# Reshaping a nanobody against a MarR family regulator

An arginine at the end of a helix stood out on our target, a DNA-binding MarR family transcriptional regulator from Micrococcales, because aromatic rings from two different nanobody loops leaned against it. All the structures and binding effects we will discuss were computed, and none was measured.

The target sequence: MTEKALAVDAWEALFRAQVSVLRQLTAEFPTNEISFTEYDVLFNLSRADGRRLRIRDLIPHLLLSQPSVSRLIDRLAQRGLVEKLPDATDARGTIVALTPAGYELFKRVAVNHVESISRRVGGRLSPDELAELTALCRRLRD

The starting nanobody: QVQLQESGGGLVQAGGSLRLSCAASGSINNIYSMGWYRQAPGKQREFVAISSDYGTYVAGSVKGRFTISRDNAKNTVYLQMNSLEPEDTAVYYCNVYAGFKDYWGQGTQVTVSA

Modelled complex:
């Protein structure tokens, strides 16, 4: 019972913090080169092994809600930022790979975005608290 | 899959030094961060140090005594531990974050006697 109440409180605090911080980061995101949802795709590909993922494996990792991942990928491919490859193991599958140009654009945009994160998250918590928050959130993802 | 090999632990007297090493091997070649956590008997695992694409950080409790460094060519992270105190006695765990997953070493025992 007490454990249930603490779990509910922790969930609400986490969710409200995520909503608030995301709103602030979205407002500050520099949209002149790519959108925040496009950046989310490039970010996740940059973290993937070989900087590539099947579209079906990319979708669960996306941090931002968007109406059509396929259309988003098509726009990025048209700009040469990602490359669409056939999936040898599934004729209906598509692999999305980050191109060198996409990686360079990701890195350039990331400089400003990381500064925004540092201000909105780093300014509120100590480095020890940030490390603990990271560990706790990763345990919840299991 | 990433495999981690820790080394460098042992018994040392207070005021002494140890250098921990952790080498990562396997199929992951886009390692985002490497770091160290520790767990003393009867306590929760706690953060010690991290080296990531954005720099390094050492926990406040060991700041000025511990230094983290990383050799990217060898996929190896080091923890230089100086001025060791009995309170530093713990199992030290290597952590690697790559491919959206945390990988953990088996741990190496560090014991600091008075």
């Amino acid at each position: 019972m007490t454990e249930k109440a603490l779990a509910v409180d922790a969930w609400e605090a986490l969710f409200r913090a995520q909503v608030s911080v995301l709103r602030q980061l979205t407002a500050e995101f520099p949209t002149n080169e790519i959108s925040f949802t496009e950046y989310d795709v490039l970010f996740n590909l940059s973290r993937a092994d070989g900087r590539r993922l099947r579209i079906r494996d990319l979708i669960p990792h996306l941090l931002l809600s968007q109406p059509s991942v396929s259309r988003l990928i098509d726009r990025l491919a048209q700009r040469g930022l990602v490359e669409k490859l056939p999936d040898a193991t599934d004729a209906r599958g598509t692999i999305v790979a980050l191109t060198p140009a996409g990686y360079e654009l990701f890195k350039r945009v990331a400089v400003n975005h990381v500064e925004s994160i540092s201000r909105r998250v780093g300014g509120r918590l100590s480095p020890d608290e940030l490390a603990e928050l990271t560990a706790l959130c990763r345990r919840l993802r299991d | 899959q990433v495999q981690l090999q820790e080394s460098g632990g042992g018994l040392v007297q207070a005021g002494g030094s140890l250098r921990l090493s952790c080498a990562a091997s396997g199929s992951i070649n886009n390692i985002y961060s490497m770091g160290w956590y520790r767990q003393a008997p009867g306590k929760q695992r706690e953060f010690v140090a991290i080296s990531s694409d954005y720099g390094t950080y050492v926990a406040g409790s060991v700041k000025g005594r511990f230094t983290i460094s990383r050799d990217n060519a060898k996929n190896t992270v080091y923890l230089q531990m100086n001025s060791l105190e009995p309170e530093d006695t713990a199992v030290y765990y290597c952590n690697v974050y790559a491919g959206f997953k945390d990988y953990w070493g088996q741990g190496t025992q560090v014991t600091v006697s008075a």

Residues are numbered sequentially along each chain, not by an antibody scheme. That arginine was target Arg47, and the rings were binder Tyr32 and Phe100. Elsewhere, the binder's CDR2 lay against target Val114 and Pro127, while its CDR3 also reached target Arg138. Each round started from the best design so far, which we will call the parent sequence.

## Y32P, F100R and D102I

Against the parent sequence, these three replacements were predicted to leave the nanobody a poorer binder. In CDR1, Tyr32 had rested on target Arg47. In CDR3, Phe100 had nestled against target Asn44, Arg47, Ala48 and His61, and Asp102 had formed a salt bridge with target Arg138. The variant could not be placed reliably, and we cannot single out one replacement.

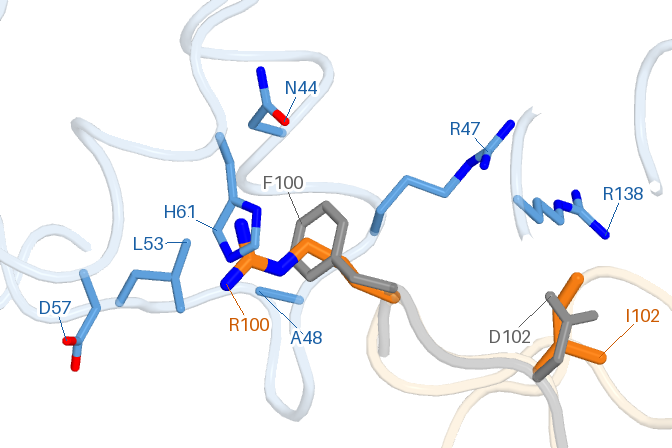
F100R and D102I are laid onto the earlier pose near target Arg47, His61 and Arg138, with old side chains gray, new ones orange and target residues blue. Only one of the repeated predictions is pictured each time, with dashes for its possible hydrogen bonds; a bond that most other predictions lack is treated as absent in the text.

## F100L

The predicted effect of F100L was about neutral for binding, so phenylalanine stayed. Leucine kept target Arg47 and His61 but lost Asn44 and Ala48, while binder Tyr37 picked up target Ala135. A smaller hydrophobic side chain could apparently do much of the ring's job.

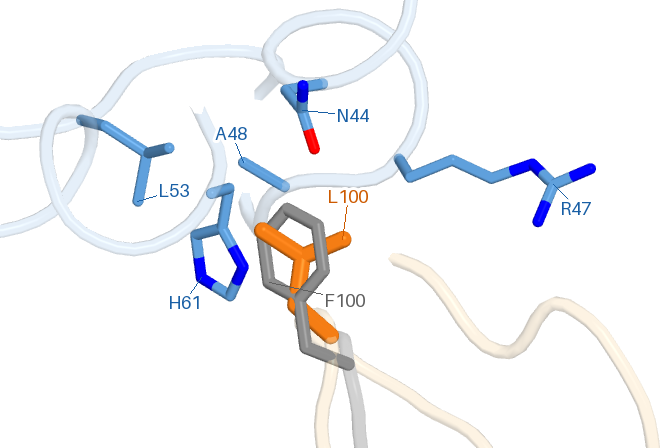
F100L is shown among target Asn44, Arg47, Ala48, Leu53 and His61.

## G99R

Carrying G99R, the binder was impaired in predicted binding relative to the parent sequence. This CDR3 glycine had only grazed target Arg47. No dependable structure emerged, but arginine may have crowded the loop or brought two positive charges too close.

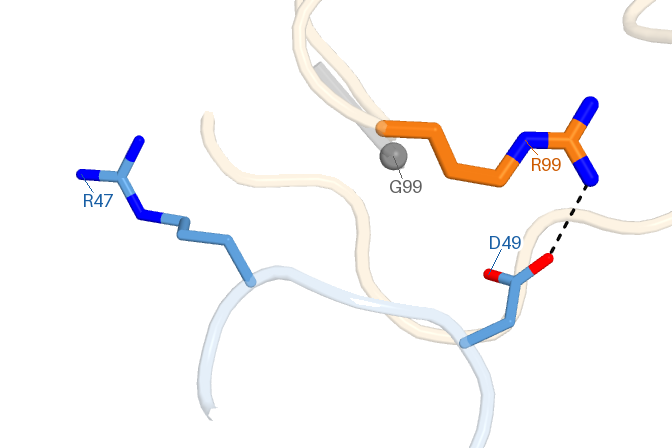
G99R appears beside target Arg47 and Asp49.

## F100I

Upon F100I, the complex was predicted to form less readily. The ring's contacts around target Arg47 and His61 gave way to an uncertain arrangement. Since leucine had been tolerated, shape is a plausible explanation: isoleucine has the same atoms but branches nearer the backbone.

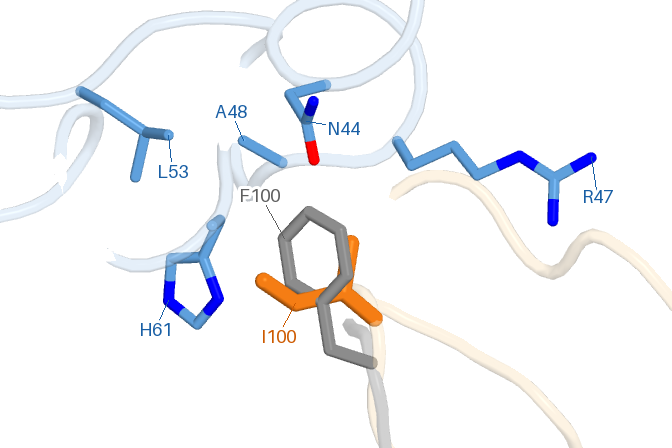
F100I is drawn with target Asn44, Arg47 and His61.

## Y57R

The computed effect of Y57R on binding, judged against the parent sequence, was a reduction. Tyr57 in CDR2 had lain on target Pro127, and the variant found no convincing placement. A long, charged side chain may be a poor partner for proline's nonpolar ring.

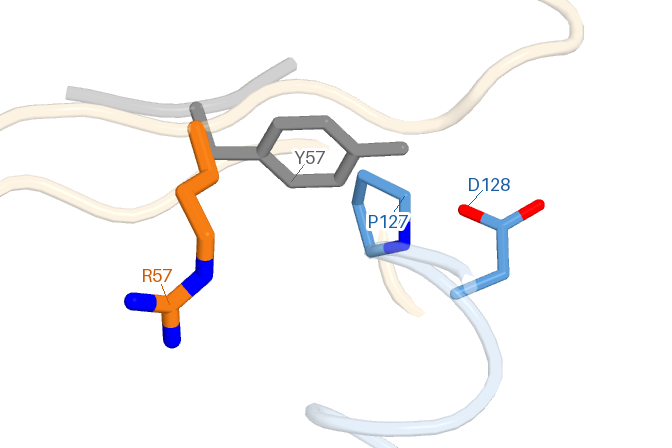
Y57R is shown near target Pro127 and Asp128.

## S27G, Y54S and Y57V

Together, S27G, Y54S and Y57V were predicted to make a poorer binder. Ser27 in CDR1 had brushed target Asp49, while the two CDR2 tyrosines had covered target Val114 and Pro127. All three side chains shrank, perhaps sacrificing useful packing, but the new contacts were too uncertain to read.

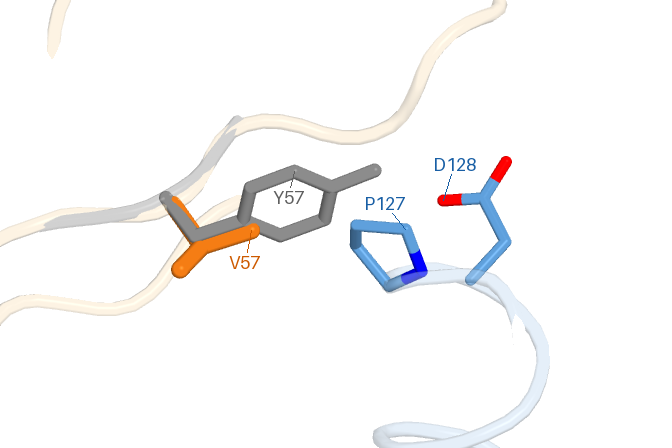
Y57V is laid onto the earlier pose beside target Pro127 and Asp128.

## Y32W, Y97W and F100S

For Y32W, Y97W and F100S, the modelled effect was unfavorable for binding. Binder Tyr32 and Phe100 had both met target Arg47, and Tyr97 in CDR3 had leaned on target Arg138. Without a trustworthy structure, we cannot separate enlarging two rings from removing the third. The starting nanobody remained the parent sequence.

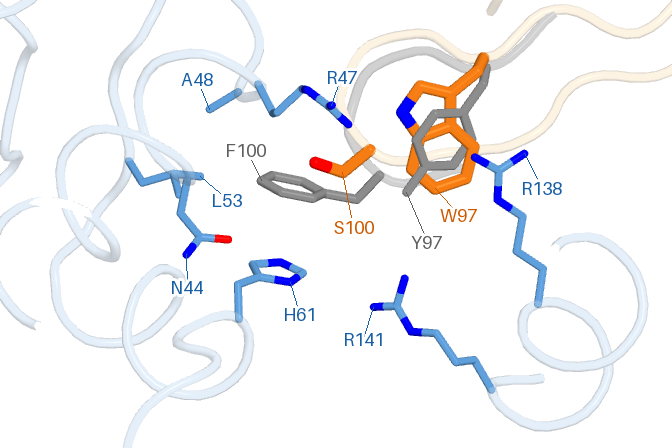
F100S and Y97W are overlaid on the earlier pose with target Arg47, His61, Arg138 and Arg141.

## Y57S

Carrying Y57S, the binder was improved in predicted binding, and it became the parent sequence. Where tyrosine had pressed against target Pro127, serine only skimmed it, and binder Gly60 lost its backbone hydrogen bond to target Asp128. Those losses do not explain a gain. Possibly a small polar residue let CDR2 settle more comfortably.

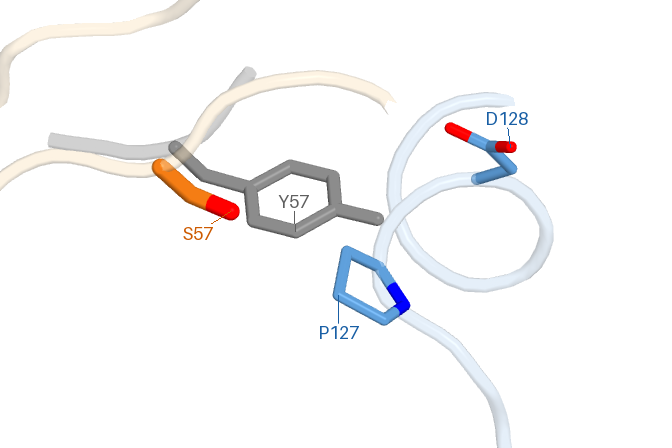
Y57S appears next to target Pro127 and Asp128.

## F100N

Upon F100N, the complex was predicted to form far less readily, and the variant could not be positioned with confidence. Phenylalanine had spanned target Asn44, Arg47, Ala48 and His61. A short, polar amide probably could not replace that broad nonpolar surface.

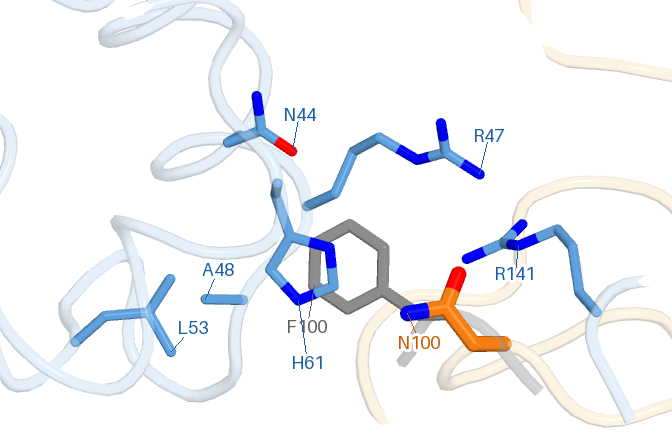
F100N is shown with target Asn44, Arg47, Ala48 and His61.

## S57N, F100W and D102R

The computed effect of S57N, F100W and D102R on binding was a large reduction. Binder Ser57 had lightly touched target Pro127, Phe100 had occupied the patch around target Arg47, and Asp102 had paired with target Arg138. Reversing the charge in that salt bridge could have been costly, but no reliable structure emerged and none of these replacements was tried alone.

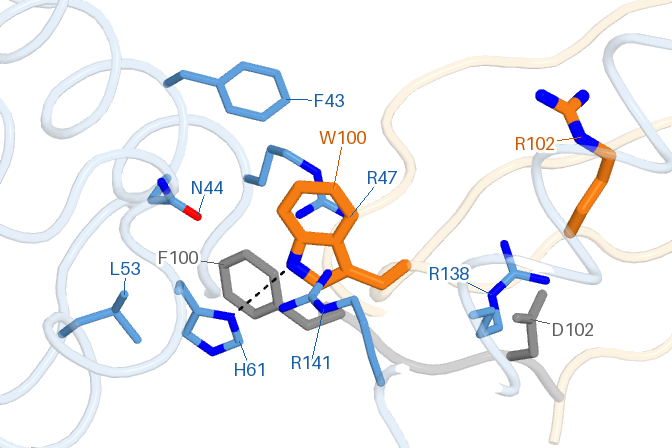
F100W and D102R are drawn near target Arg47, His61 and Arg138.

## S57I

Against the parent sequence, S57I was predicted to leave a poorer binder, so serine stayed. Isoleucine restored the packing against target Pro127 that serine had largely given up. More contact with that proline evidently did not ensure a better design.

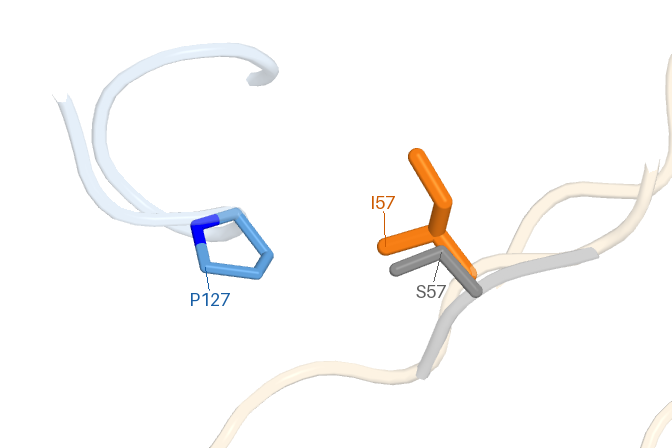
S57I is shown beside target Pro127.

## Y97R

The predicted effect of Y97R was favorable for binding, and it joined Y57S in the parent sequence. Tyrosine had rested on target Arg138 and hydrogen bonded to target Arg141. Arginine instead put a positive charge near Arg138, which would ordinarily repel. Elsewhere, though, binder Asn30 gained packing against target Arg47, and binder Phe100 reached target Leu53. The benefit may have come from a shift in the overall fit.

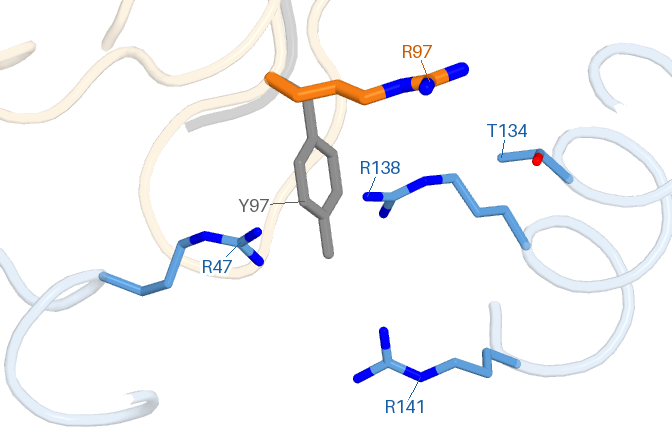
Y97R appears with target Arg47, Thr134, Arg138 and Arg141.

## N29E, V58Y and A59S

Carrying N29E, V58Y and A59S, the binder was improved in predicted binding, and all three were kept. In CDR1, Asn29 had hydrogen bonded to target Asp49. Glutamate still lay against that aspartate, despite their like charges, and bonded to the backbone of target Gly50.

In CDR2, position 58 only grazed target Pro127 before and after, while Ser59 made a hydrogen bond to target Asp128, which alanine had scarcely reached. Binder Tyr32 also gained a hydrogen bond to target Arg47, and binder Asn30 lost one to the backbone of target Ser46. This round alone could not assign the credit.

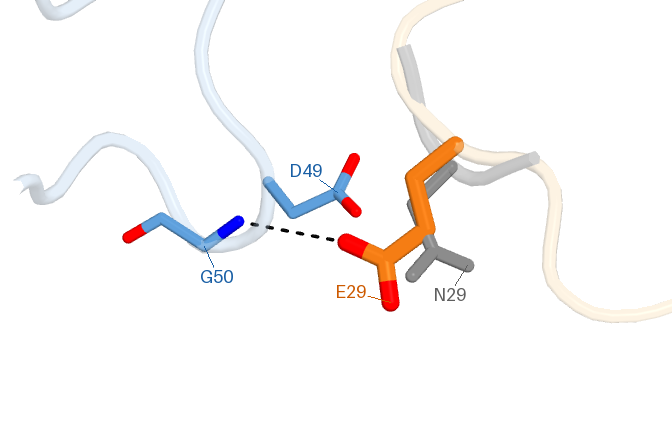
N29E is shown beside target Asp49 and Gly50.

## E29N

Upon the reversion E29N, the complex was predicted to form about as readily, and the parent sequence kept glutamate. Asparagine traded the bond to the target's Gly50 backbone for one to Asp49. That suggests the previous gain owed more to binder position 58, position 59 or both.

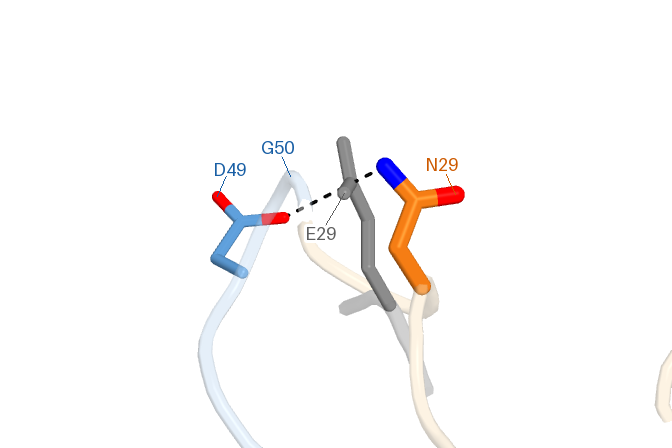
E29N is drawn with target Asp49 and Gly50.

## R97Y

The computed effect of R97Y on binding, judged against the parent sequence, was a large reduction. Both side chains lay against target Arg138, and tyrosine removed the like-charge pairing, so local contacts do not explain it. Farther away, binder Tyr32 lost its hydrogen bond to target Arg47, and binder Asn30 regained its bond to the target's Ser46 backbone. Again, position 97 seemed to influence how CDR1 sat.

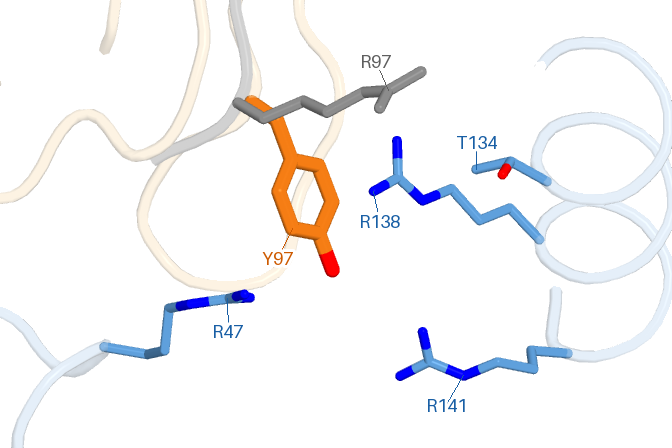
R97Y is shown with target Arg47, Thr134, Arg138 and Arg141.

## S59E

S59E was predicted to leave a far poorer binder than the parent sequence. Serine had hydrogen bonded to target Asp128, whereas glutamate pressed a negative charge against it. Exchanging a hydrogen bond donor for a larger, repelling carboxylate is the likely cause.

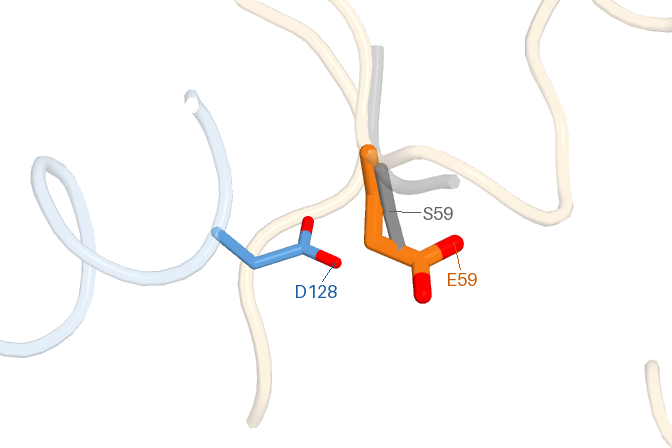
S59E appears beside target Asp128.

## N30D, Y54L and R97Y

For N30D, Y54L and R97Y, the modelled effect was strongly unfavorable for binding, with no credible placement. Binder Asn30 had bonded to the backbone of target Arg47 and Ala48, Tyr54 had covered target Val114, and Arg97 had lain along target Arg138. Because R97Y alone had already been very costly, we learned little about the other two.

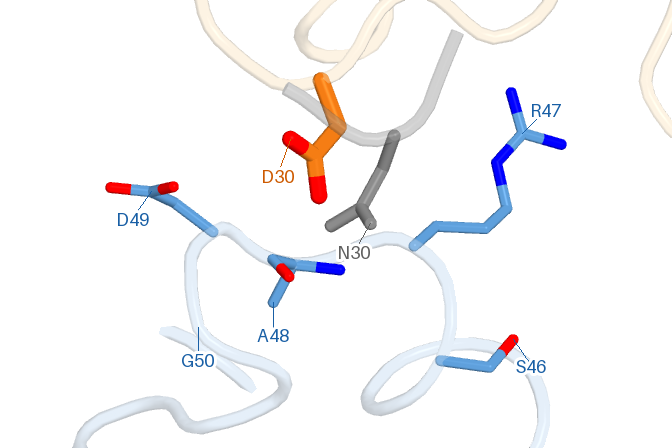
N30D is shown along target Ser46 through Gly50.

## R97W

Carrying R97W, the binder was greatly impaired in predicted binding, so arginine stayed. Its contact with target Arg138 gave way to an unresolved arrangement. With tyrosine and tryptophan both falling short, this position may suit arginine's flexibility or charge better than a rigid ring.

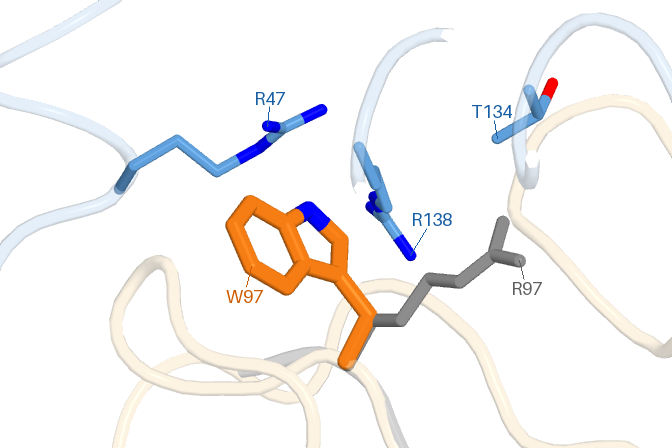
R97W is laid onto the earlier pose near target Arg47, Thr134 and Arg138.

## N29E, Y57S, V58Y, A59S and Y97R together

The best design carried these five replacements. It was predicted to bind far better than the starting nanobody, with moderate confidence in the modelled interface.

Its sequence: QVQLQESGGGLVQAGGSLRLSCAASGSIENIYSMGWYRQAPGKQREFVAISSDYGTSYSGSVKGRFTISRDNAKNTVYLQMNSLEPEDTAVYYCNVRAGFKDYWGQGTQVTVSA

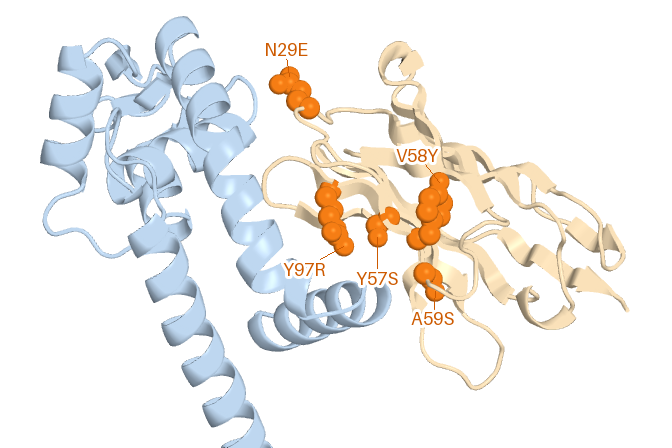
The whole final complex shows the target in pale blue and the binder in pale orange, with side chains that differ from the start as orange spheres.

So what did this target want? Around target Arg47 and His61, the predictions favored a hydrophobic residue at binder position 100, with phenylalanine or leucine preferred over isoleucine or asparagine. Binder Asn30 and Tyr32 added hydrogen bonds nearby, and position 29 accepted glutamate or asparagine.

Beside target Arg138, the predictions favored arginine over tyrosine or tryptophan at binder position 97, despite the like charges. Binder Asp102 supplied a salt bridge there, and Tyr54 covered target Val114, although these, like Asn30 and Tyr32, were never replaced alone. The binder's framework contributed Phe47 against target Pro127 and Ala131, and a restored backbone bond from Gly60 to target Asp128.

Facing target Pro127 and Asp128, the predictions favored small, polar serines at binder positions 57 and 59. They argued against bulk at 57 and, strongly, against glutamate at 59.